Scientist: The target is an HTH araC/xylS-type domain-containing protein from Portibacter lacus, and the binder is an 81-residue minibinder.

Target sequence: MVNVVLNKGEIGIKTKAAAEPIDHADQLLLKIKSKMEEEKLYLNPKLKLNDLADAVELNRNMVSRLLNEEYLHGFSNFVNEMRVNEAMKLIHLRSDLSLEGIGYEAGFNSKSSFFSAFKKISGLTPAQFKKNMQTA

Starting design: EEEDIESIARIMMYMLKQFAKQNGLDAEEAEKIQKAFRKYFEEIKAEAAKSGNKDKDADELFDKMVDAAFKVMREFLRSKQ

Modelled complex:
Amino acid sequence: MVNVVLNKGEIGIKTKAAAEPIDHADQLLLKIKSKMEEEKLYLNPKLKLNDLADAVELNRNMVSRLLNEEYLHGFSNFVNEMRVNEAMKLIHLRSDLSLEGIGYEAGFNSKSSFFSAFKKISGLTPAQFKKNMQTA
Amino acid sequence: EEEDIESIARIMMYMLKQFAKQNGLDAEEAEKIQKAFRKYFEEIKAEAAKSGNKDKDADELFDKMVDAAFKVMREFLRSKQ
């Protein structure tokens, strides 16, 4: 058994880190989400995981693990969910904007990425969502 | 105000139904998602009823309703793991 060489607390941490060892995970996730919302970080199309980690003053790997526990595909899904939420608000409140313009305002850098993320996250295209807002 | 929140809830329920279809959920799974959302909706509605001293901002209510729907969707997808 060669693995006993690294033994100590690190073996225990590594075994637990694969599963559940983040203390106060719910509180930290709330902090991350609140920071994203307060500063509207998701509106920056170039936002990276490191930028978010710096903003919340947490370790990059910890932020990645926290997000992957709740969001399928972690950081990318988290950011896109917030962008889609913003787009839905814009569709609701800004009938003067085109759907492509709304995608840009919500932090997407292309029409195709906007429509794809919107459909994946909500089950609706932006056009379908807009139509239902109008008939509601 | 109450009419606006009910209209938003109907749209969220429609969205949840389309999400269920897109992800191949059966009727039982789709019903679980809808029941979970209704729980959040009742909490949001109760809070809005107390908000006579807060901004009755339609934007804030809309955000809460979307957040609830997305949370329900996320929790379901995560539980399928």
């Amino acid at each position: 058994m060669v693995n006993v060489v690294l033994n100590k607390g690190e073996i225990g941490i590594k075994t637990k880190a694969a599963a559940e060892p983040i203390d106060h995970a719910d509180q930290l996730l709330l902090k991350i989400k609140s920071k994203m919302e307060e500063e509207k970080l998701y509106l920056n199309p170039k936002l990276k995981l490191n930028d978010l980690a710096d903003a919340v003053e947490l370790n990059r790997n910890m932020v990645s693990r926290l997000l992957n526990e709740e969001y399928l595909h972690g950081f990318s899904n988290f950011v896109n969910e917030m962008r889609v939420n913003e787009a839905m608000k814009l569709i609701h409140l800004r009938s003067d904007l085109s759907l492509e313009g709304i995608g840009y305002e919500a932090g997407f850098n292309s029409k195709s990425s906007f429509f794809s993320a919107f459909k994946k996250i909500s089950g609706l295209t932006p056009a379908q969502f807009k139509k239902n807002m109008q008939t509601a | 105000e109450e009419e606006d929140i009910e209209s938003i809830a109907r749209i969220m329920m429609y969205m949840l139904k389309q999400f269920a279809k897109q992800n191949g959920l059966d009727a039982e799974e789709a019903e679980k998602i809808q029941k979970a959302f209704r729980k959040y909706f009742e909490e949001i509605k109760a809070e809005a009823a107390k908000s006579g001293n807060k901004d009755k901002d339609a934007d804030e209510l809309f955000d809460k309703m979307v957040d609830a729907a997305f949370k329900v969707m996320r929790e379901f997808l995560r539980s399928k793991q």

How does it sit?

Colleague: The structures are computed rather than measured, as is every judgment of whether binding rises, falls or holds. On binder helix 1, I11, Y14, M15 and Q18 cover a largely nonpolar target patch that includes M88, L124, F129 and M133, while Q22 hydrogen-bonds to the target's K119 and K120. On helix 3, F62, V66 and F70 gather around the target's M88. Binder D63 forms a salt bridge with target K89, and binder R74 pairs with target E70 and E81.

Scientist: Take this as the template, our best design so far. What about a variant with Y to L at position 14, F to Y at position 62 and R to Y at position 78?

Colleague: Predicted binding is reduced. L14 keeps the target's N132 but loses L124. Y62 retains only K89, giving up the target's M88, H92 and M133, perhaps because its hydroxyl suits that greasy site poorly. Y78 gains contact with target E70, Y71 and L72, and its hydrogen bond moves from the backbone of E69 to that of N68. No single substitution can be blamed.

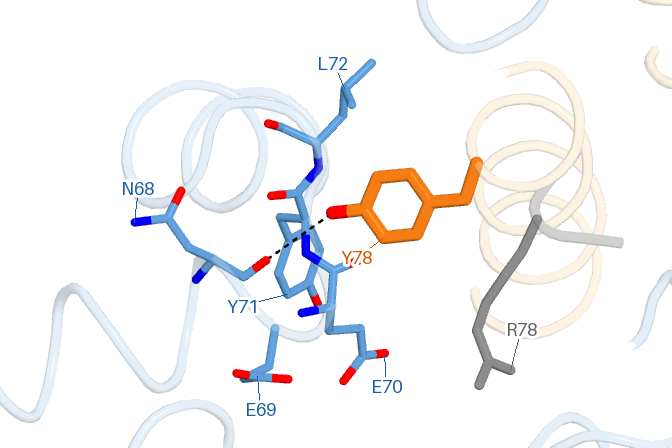
R to Y at position 78 beside target N68 to L72, with the old side chain gray, the new one orange and target residues blue. Throughout, dashed lines are the polar contacts of just the one model drawn; the text counts only contacts that most of the models share.

Scientist: And Y to Q at position 14, F to V at position 62 and R to M at position 74?

Colleague: Predicted affinity decreases sharply. Q14 only grazes the target's N132, the small V62 reaches just H92, and uncharged M74 cannot keep the salt bridges to target E70 and E81. The binder shifts, and its Q22 loses hold of target K119. Lost bulk and lost charge may both matter.

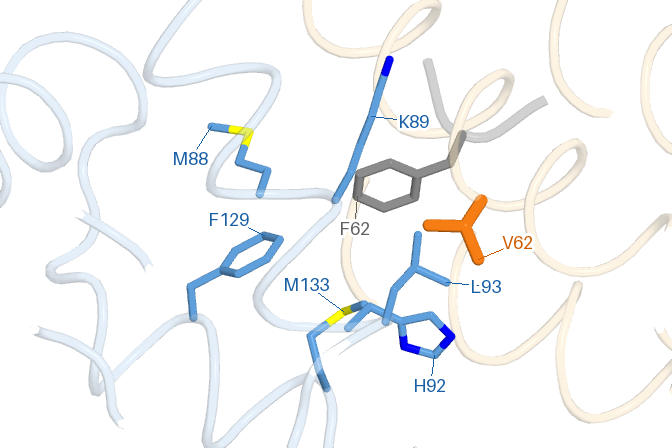
F to V at position 62, with target M88, K89, H92 and M133.

Scientist: What does F to H at position 70, in helix 3, do?

Colleague: That variant is far less likely to bind, by the model. Binder F70 lies against the target's E81, N85, M88 and I121, whereas with histidine the binder cannot be placed reliably. I infer that a smaller, more polar ring is a poor partner for the methionine and isoleucine.

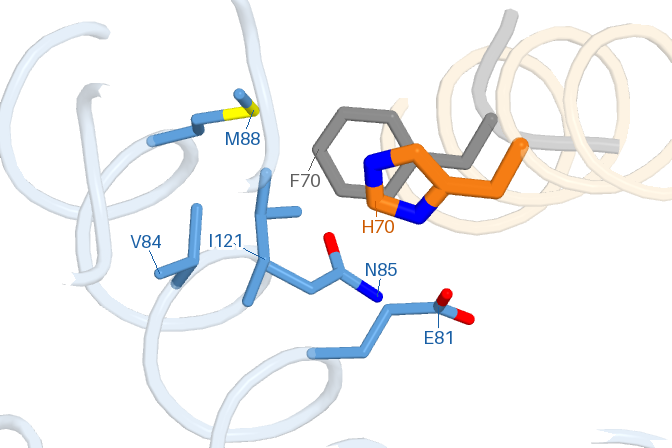
F to H at position 70, with target E81, N85, M88 and I121.

Scientist: How about I to V at position 11, in helix 1?

Colleague: It is predicted to boost binding. Valine keeps the target's F129 and M133 and trades A136 for N132. Being one carbon smaller but still branched and nonpolar, it may settle more comfortably there, though the contacts give no firm reason. V11 goes into the template.

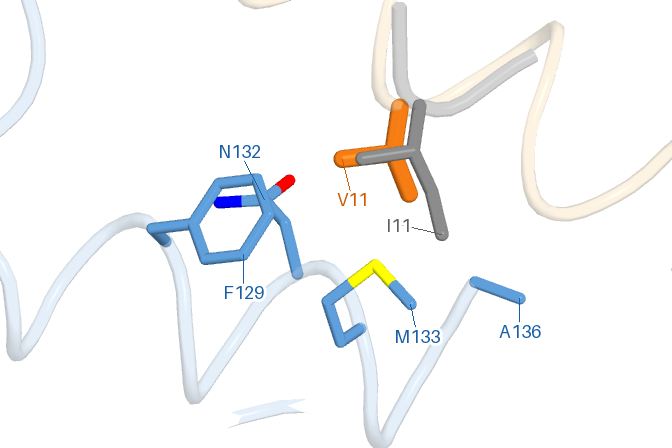
I to V at position 11, with target F129, N132, M133 and A136.

Scientist: Further along that helix, N to Y at position 23?

Colleague: Predicted affinity decreases. The asparagine has no lasting contact with the target, and the tyrosine merely brushes its K120. The ring adds little, but the contacts don't explain the loss.

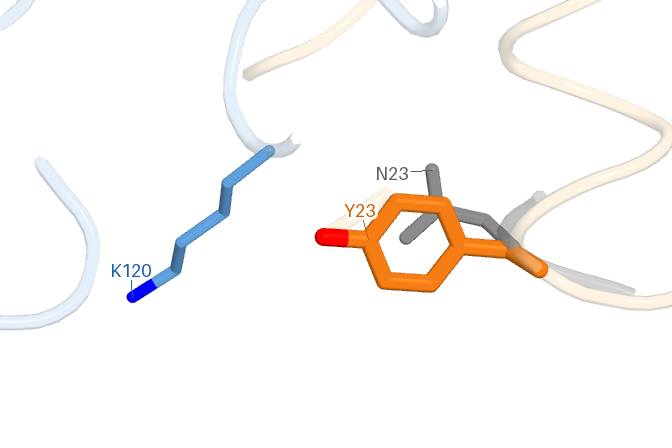
N to Y at position 23, near target K120.

Scientist: What happens with V to L at position 66?

Colleague: Predicted binding is essentially unchanged. Leucine meets the target's N85 and M88 just as valine does, so there seems to be room for either. Elsewhere, binder M12 loses target F129 and binder D63 loses its salt bridge, with no evident net cost. The template keeps valine.

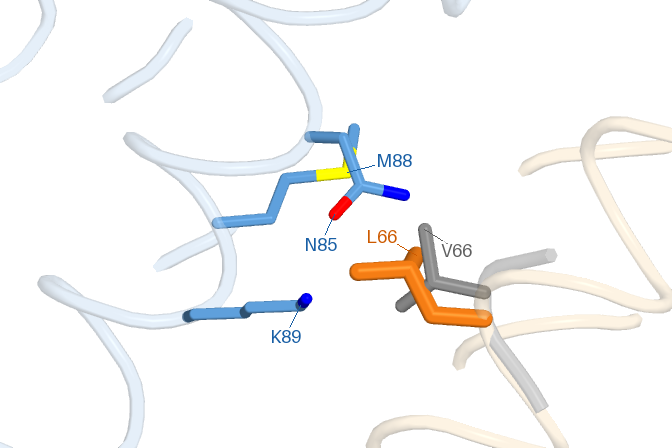
V to L at position 66, with target N85, M88 and K89.

Scientist: And D to E at position 4, near the binder's N-terminus?

Colleague: Predicted affinity holds about level. The aspartate makes no regular target contact, and the longer glutamate, with the same charge, only skims the target's H92. The position looks peripheral, and D4 stays.

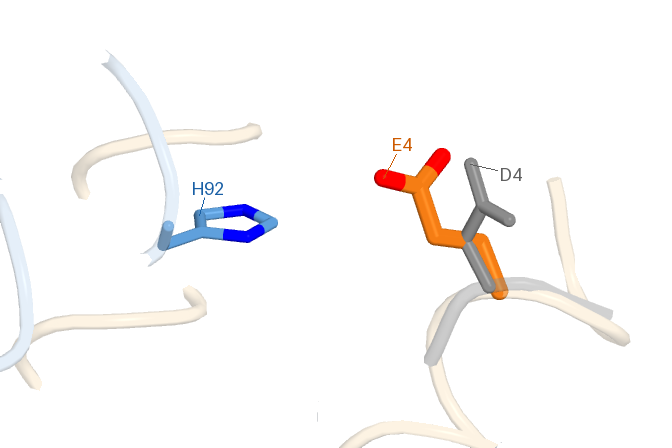
D to E at position 4, near target H92.

Scientist: Suppose we make Y to H at position 14, alone.

Colleague: That is predicted to diminish binding. Tyrosine spans the target's L124 and N132, while histidine holds only L124. Contacts along helix 3 also rearrange, with gains and losses. With this position isolated, the result suggests that tyrosine's larger ring is useful for covering both residues.

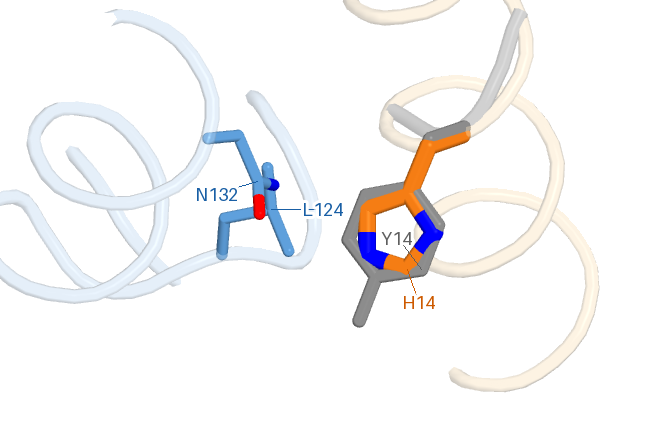
Y to H at position 14, with target L124 and N132.

Scientist: What about Q to A at position 22?

Colleague: Predicted binding is greatly reduced. The glutamine hydrogen-bonds to the backbone of target K119 and K120 and makes a further bond to K119. Alanine has neither the reach nor the amide, and loses touch with the target. Those bonds probably anchor this end of helix 1.

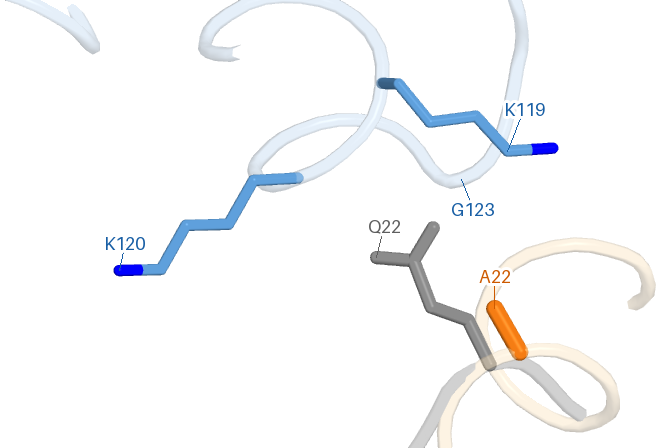
Q to A at position 22, with target K119, K120 and G123.

Scientist: One helical turn back, F to Y at position 19?

Colleague: The variant is less likely to bind, by the model. Phenylalanine lightly touches the target's I121, S122 and G123, and tyrosine presses more closely on I121 and S122. Binder D67 even gains a salt bridge to target K33. Burying the hydroxyl may carry a cost, but the contacts themselves don't account for the decline.

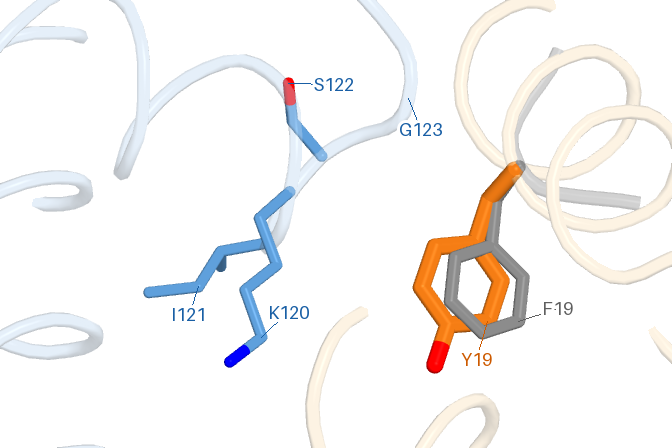
F to Y at position 19, with the old binder laid onto the new pose beside target K120 to G123.

Scientist: How does the binder take M to L at position 15, F to W at position 70 and M to W at position 73?

Colleague: Predicted affinity decreases steeply, and no dependable bound arrangement emerges. In the template, M15 touches the target's M88, S122 and L124, F70 also meets M88, and M73 meets S122. Two bulky tryptophans and a branched leucine may overcrowd this shared region, though their effects can't be separated.

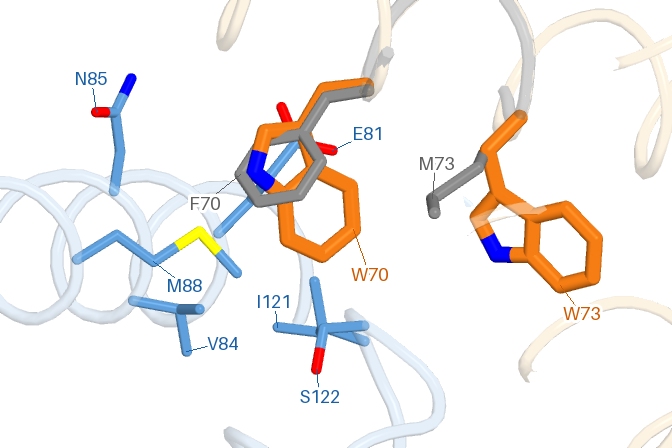
F to W at position 70 and M to W at position 73, laid onto the earlier design's pose with target M88, I121 and S122.

Scientist: And F to L at position 19, D to S at position 59 and D to S at position 67?

Colleague: Predicted binding is improved. L19 nestles against the target's I121, S122 and G123, which phenylalanine only brushes. S59 makes lighter contact with target L93 than the aspartate does and grazes K89, while S67 preserves the template's hydrogen bond to target N85. A better leucine fit or the removal of negative charge could be responsible. All three join V11 in the template.

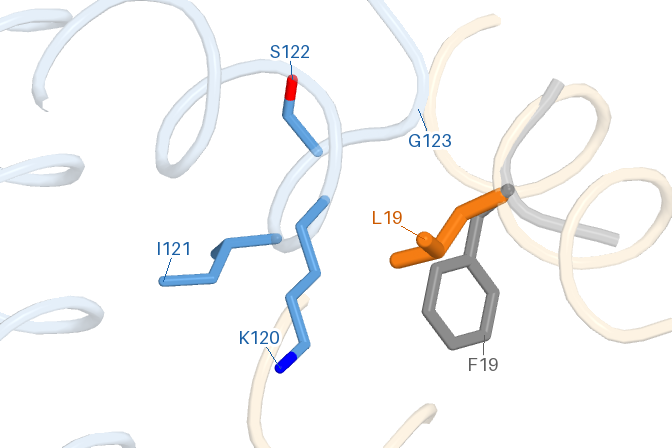
F to L at position 19, with target K120, I121, S122 and G123.

Scientist: On that template, what does D to A at position 63 do?

Colleague: Predicted binding stays about the same. The salt bridge to the target's K89 disappears, and the alanine's backbone hydrogen-bonds to target N85. Either that compensates or the bridge is worth little, as is common for ion pairs exposed to water. D63 remains.

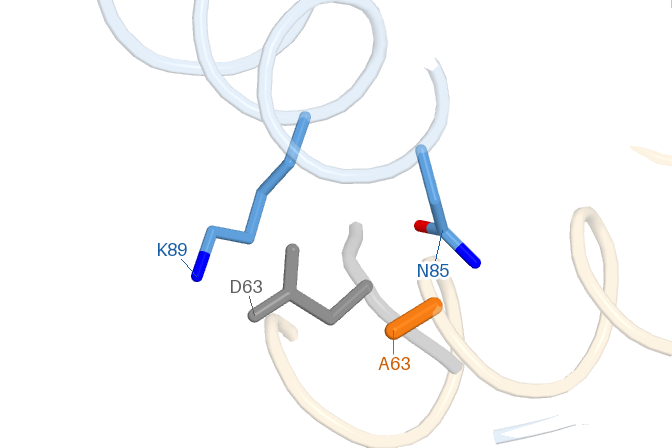
D to A at position 63, with target N85 and K89.

Scientist: What about S to M at position 7, R to K at position 10 and N to Y at position 23?

Colleague: Predicted affinity hardly moves. M7 gives up serine's hydrogen bond to the backbone of target A136, but still touches that residue and adds M133, possibly an even trade. K10, like the arginine, stays clear of the target, and Y23 just grazes its L72. None is carried forward.

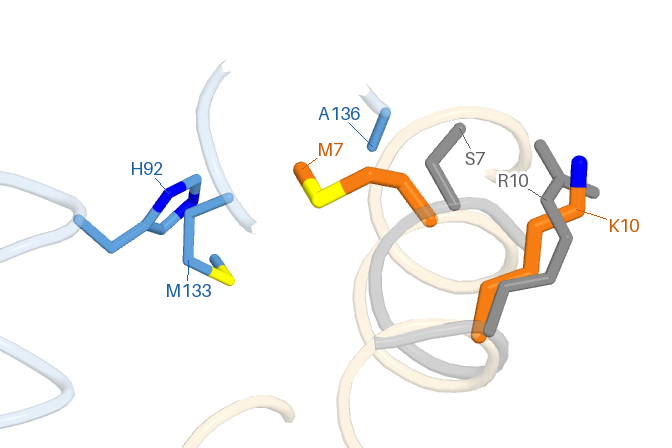
S to M at position 7 and R to K at position 10, with target H92, M133 and A136.

Scientist: And R to K at position 10 by itself?

Colleague: The variant is about as likely to bind as the template, by the model. Both side chains are positive, and neither engages the target. Binder F62 loses contact with target F129 and M133 without an apparent penalty. R10 stays.

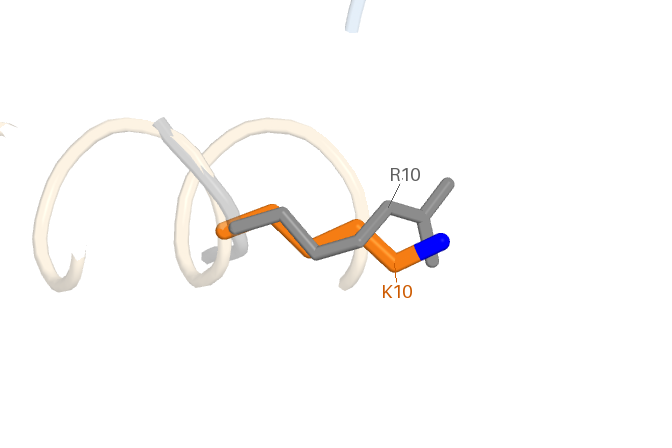
R to K at position 10, with no target residue close enough to be drawn.

Scientist: How about N to Y at position 53, D to A at position 63 and K to E at position 71?

Colleague: Predicted binding is effectively unchanged, so the template stands. Binder positions 53, in a loop, and 71, in helix 3, are out of contact before and after, which may explain why even a charge reversal is tolerated. A63 again swaps the bridge to target K89 for a backbone hydrogen bond to N85.

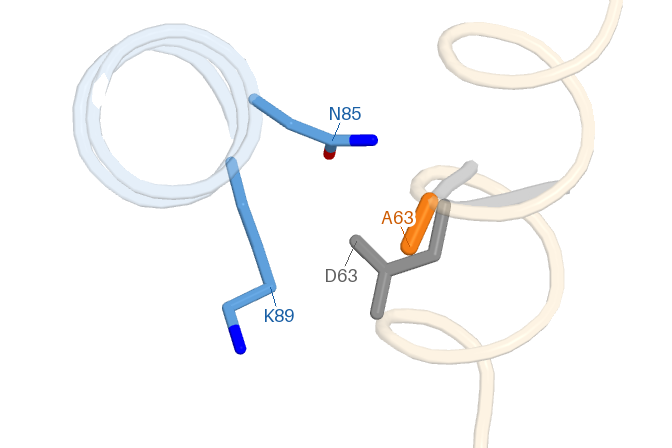
D to A at position 63, with target N85 and K89.

Scientist: What does N to Y at position 23 do alone on the present template?

Colleague: Predicted affinity is about the same. Neither residue keeps a contact with the target here. The same substitution diminishes predicted binding on the earlier template, so its effect seems to depend on the surrounding design. N23 is retained.

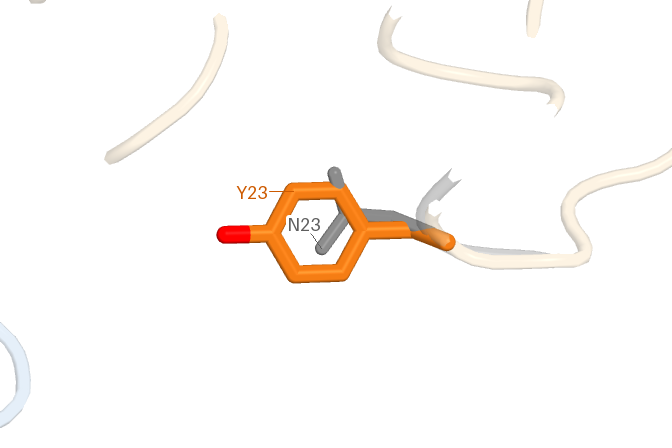
N to Y at position 23, with no target residue near enough to be drawn.

Scientist: And R to K at position 78, in helix 3?

Colleague: Predicted binding is preserved. Lysine, also a long, positive hydrogen-bond donor, reproduces arginine's bond to the backbone of target E69. Either appears to serve, and the template keeps R78.

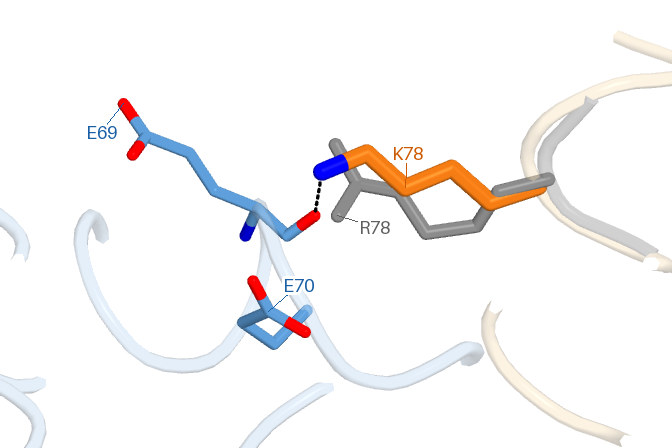
R to K at position 78, with target E69 and E70.

Scientist: What about Y to Q at position 14, F to V at position 62 and R to A at position 74?

Colleague: Together they are predicted to diminish binding severely, and the model finds no trustworthy placement. They remove the ring over target L124 and N132, the ring among target M88, H92, F129 and M133, and the charge that pairs with target E70 and E81. This echoes the similar variant with M74, again without isolating a cause.

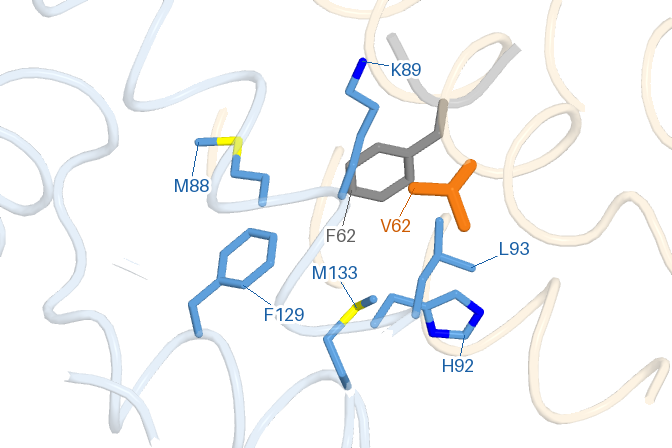
F to V at position 62, with target M88, H92, F129 and M133.

Scientist: Which design is best overall?

Colleague: The template with I to V at position 11, F to L at position 19, and D to S at positions 59 and 67. It is far more likely to bind than the starting design, by the model, and its interface is predicted with confidence.

Final design: EEEDIESIARVMMYMLKQLAKQNGLDAEEAEKIQKAFRKYFEEIKAEAAKSGNKDKDASELFDKMVSAAFKVMREFLRSKQ

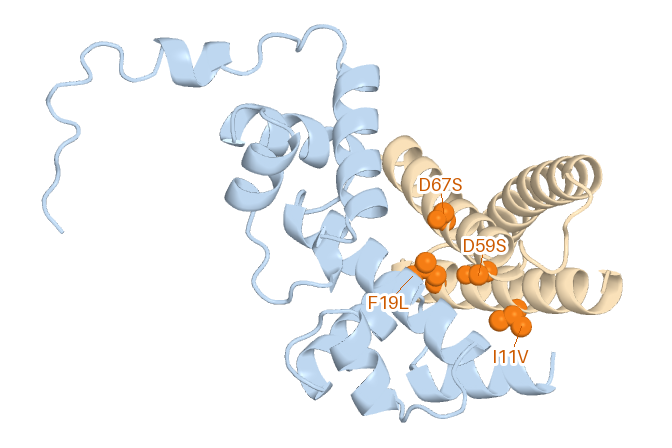
The final complex, with the target pale blue, the binder pale orange and side chains that differ from the start as orange spheres.

Scientist: So what does this target want from a binder?

Colleague: The predictions favor a closely fitted nonpolar center with polar anchors at its edges. Substitutions made alone support phenylalanine at binder position 70 against target M88 and I121, glutamine at 22 for target K119 and K120, tyrosine at 14 across target L124 and N132, and a compact valine at 11 by target F129 and M133.

Evidence from combined substitutions also favors the binder's M15, F62 and R74, the last facing the target's acidic E70 and E81, along with L19, S59 and S67 as a group. Binder position 66 accepts valine or leucine, 78 accepts arginine or lysine, and the salt bridge from 63 appears dispensable.

The predictions argue against histidine at 14 or 70, alanine at 22 and tyrosine at 19. They also disfavor crowding the center with tryptophans, or stripping away the rings at 14 and 62 together with the charge at 74.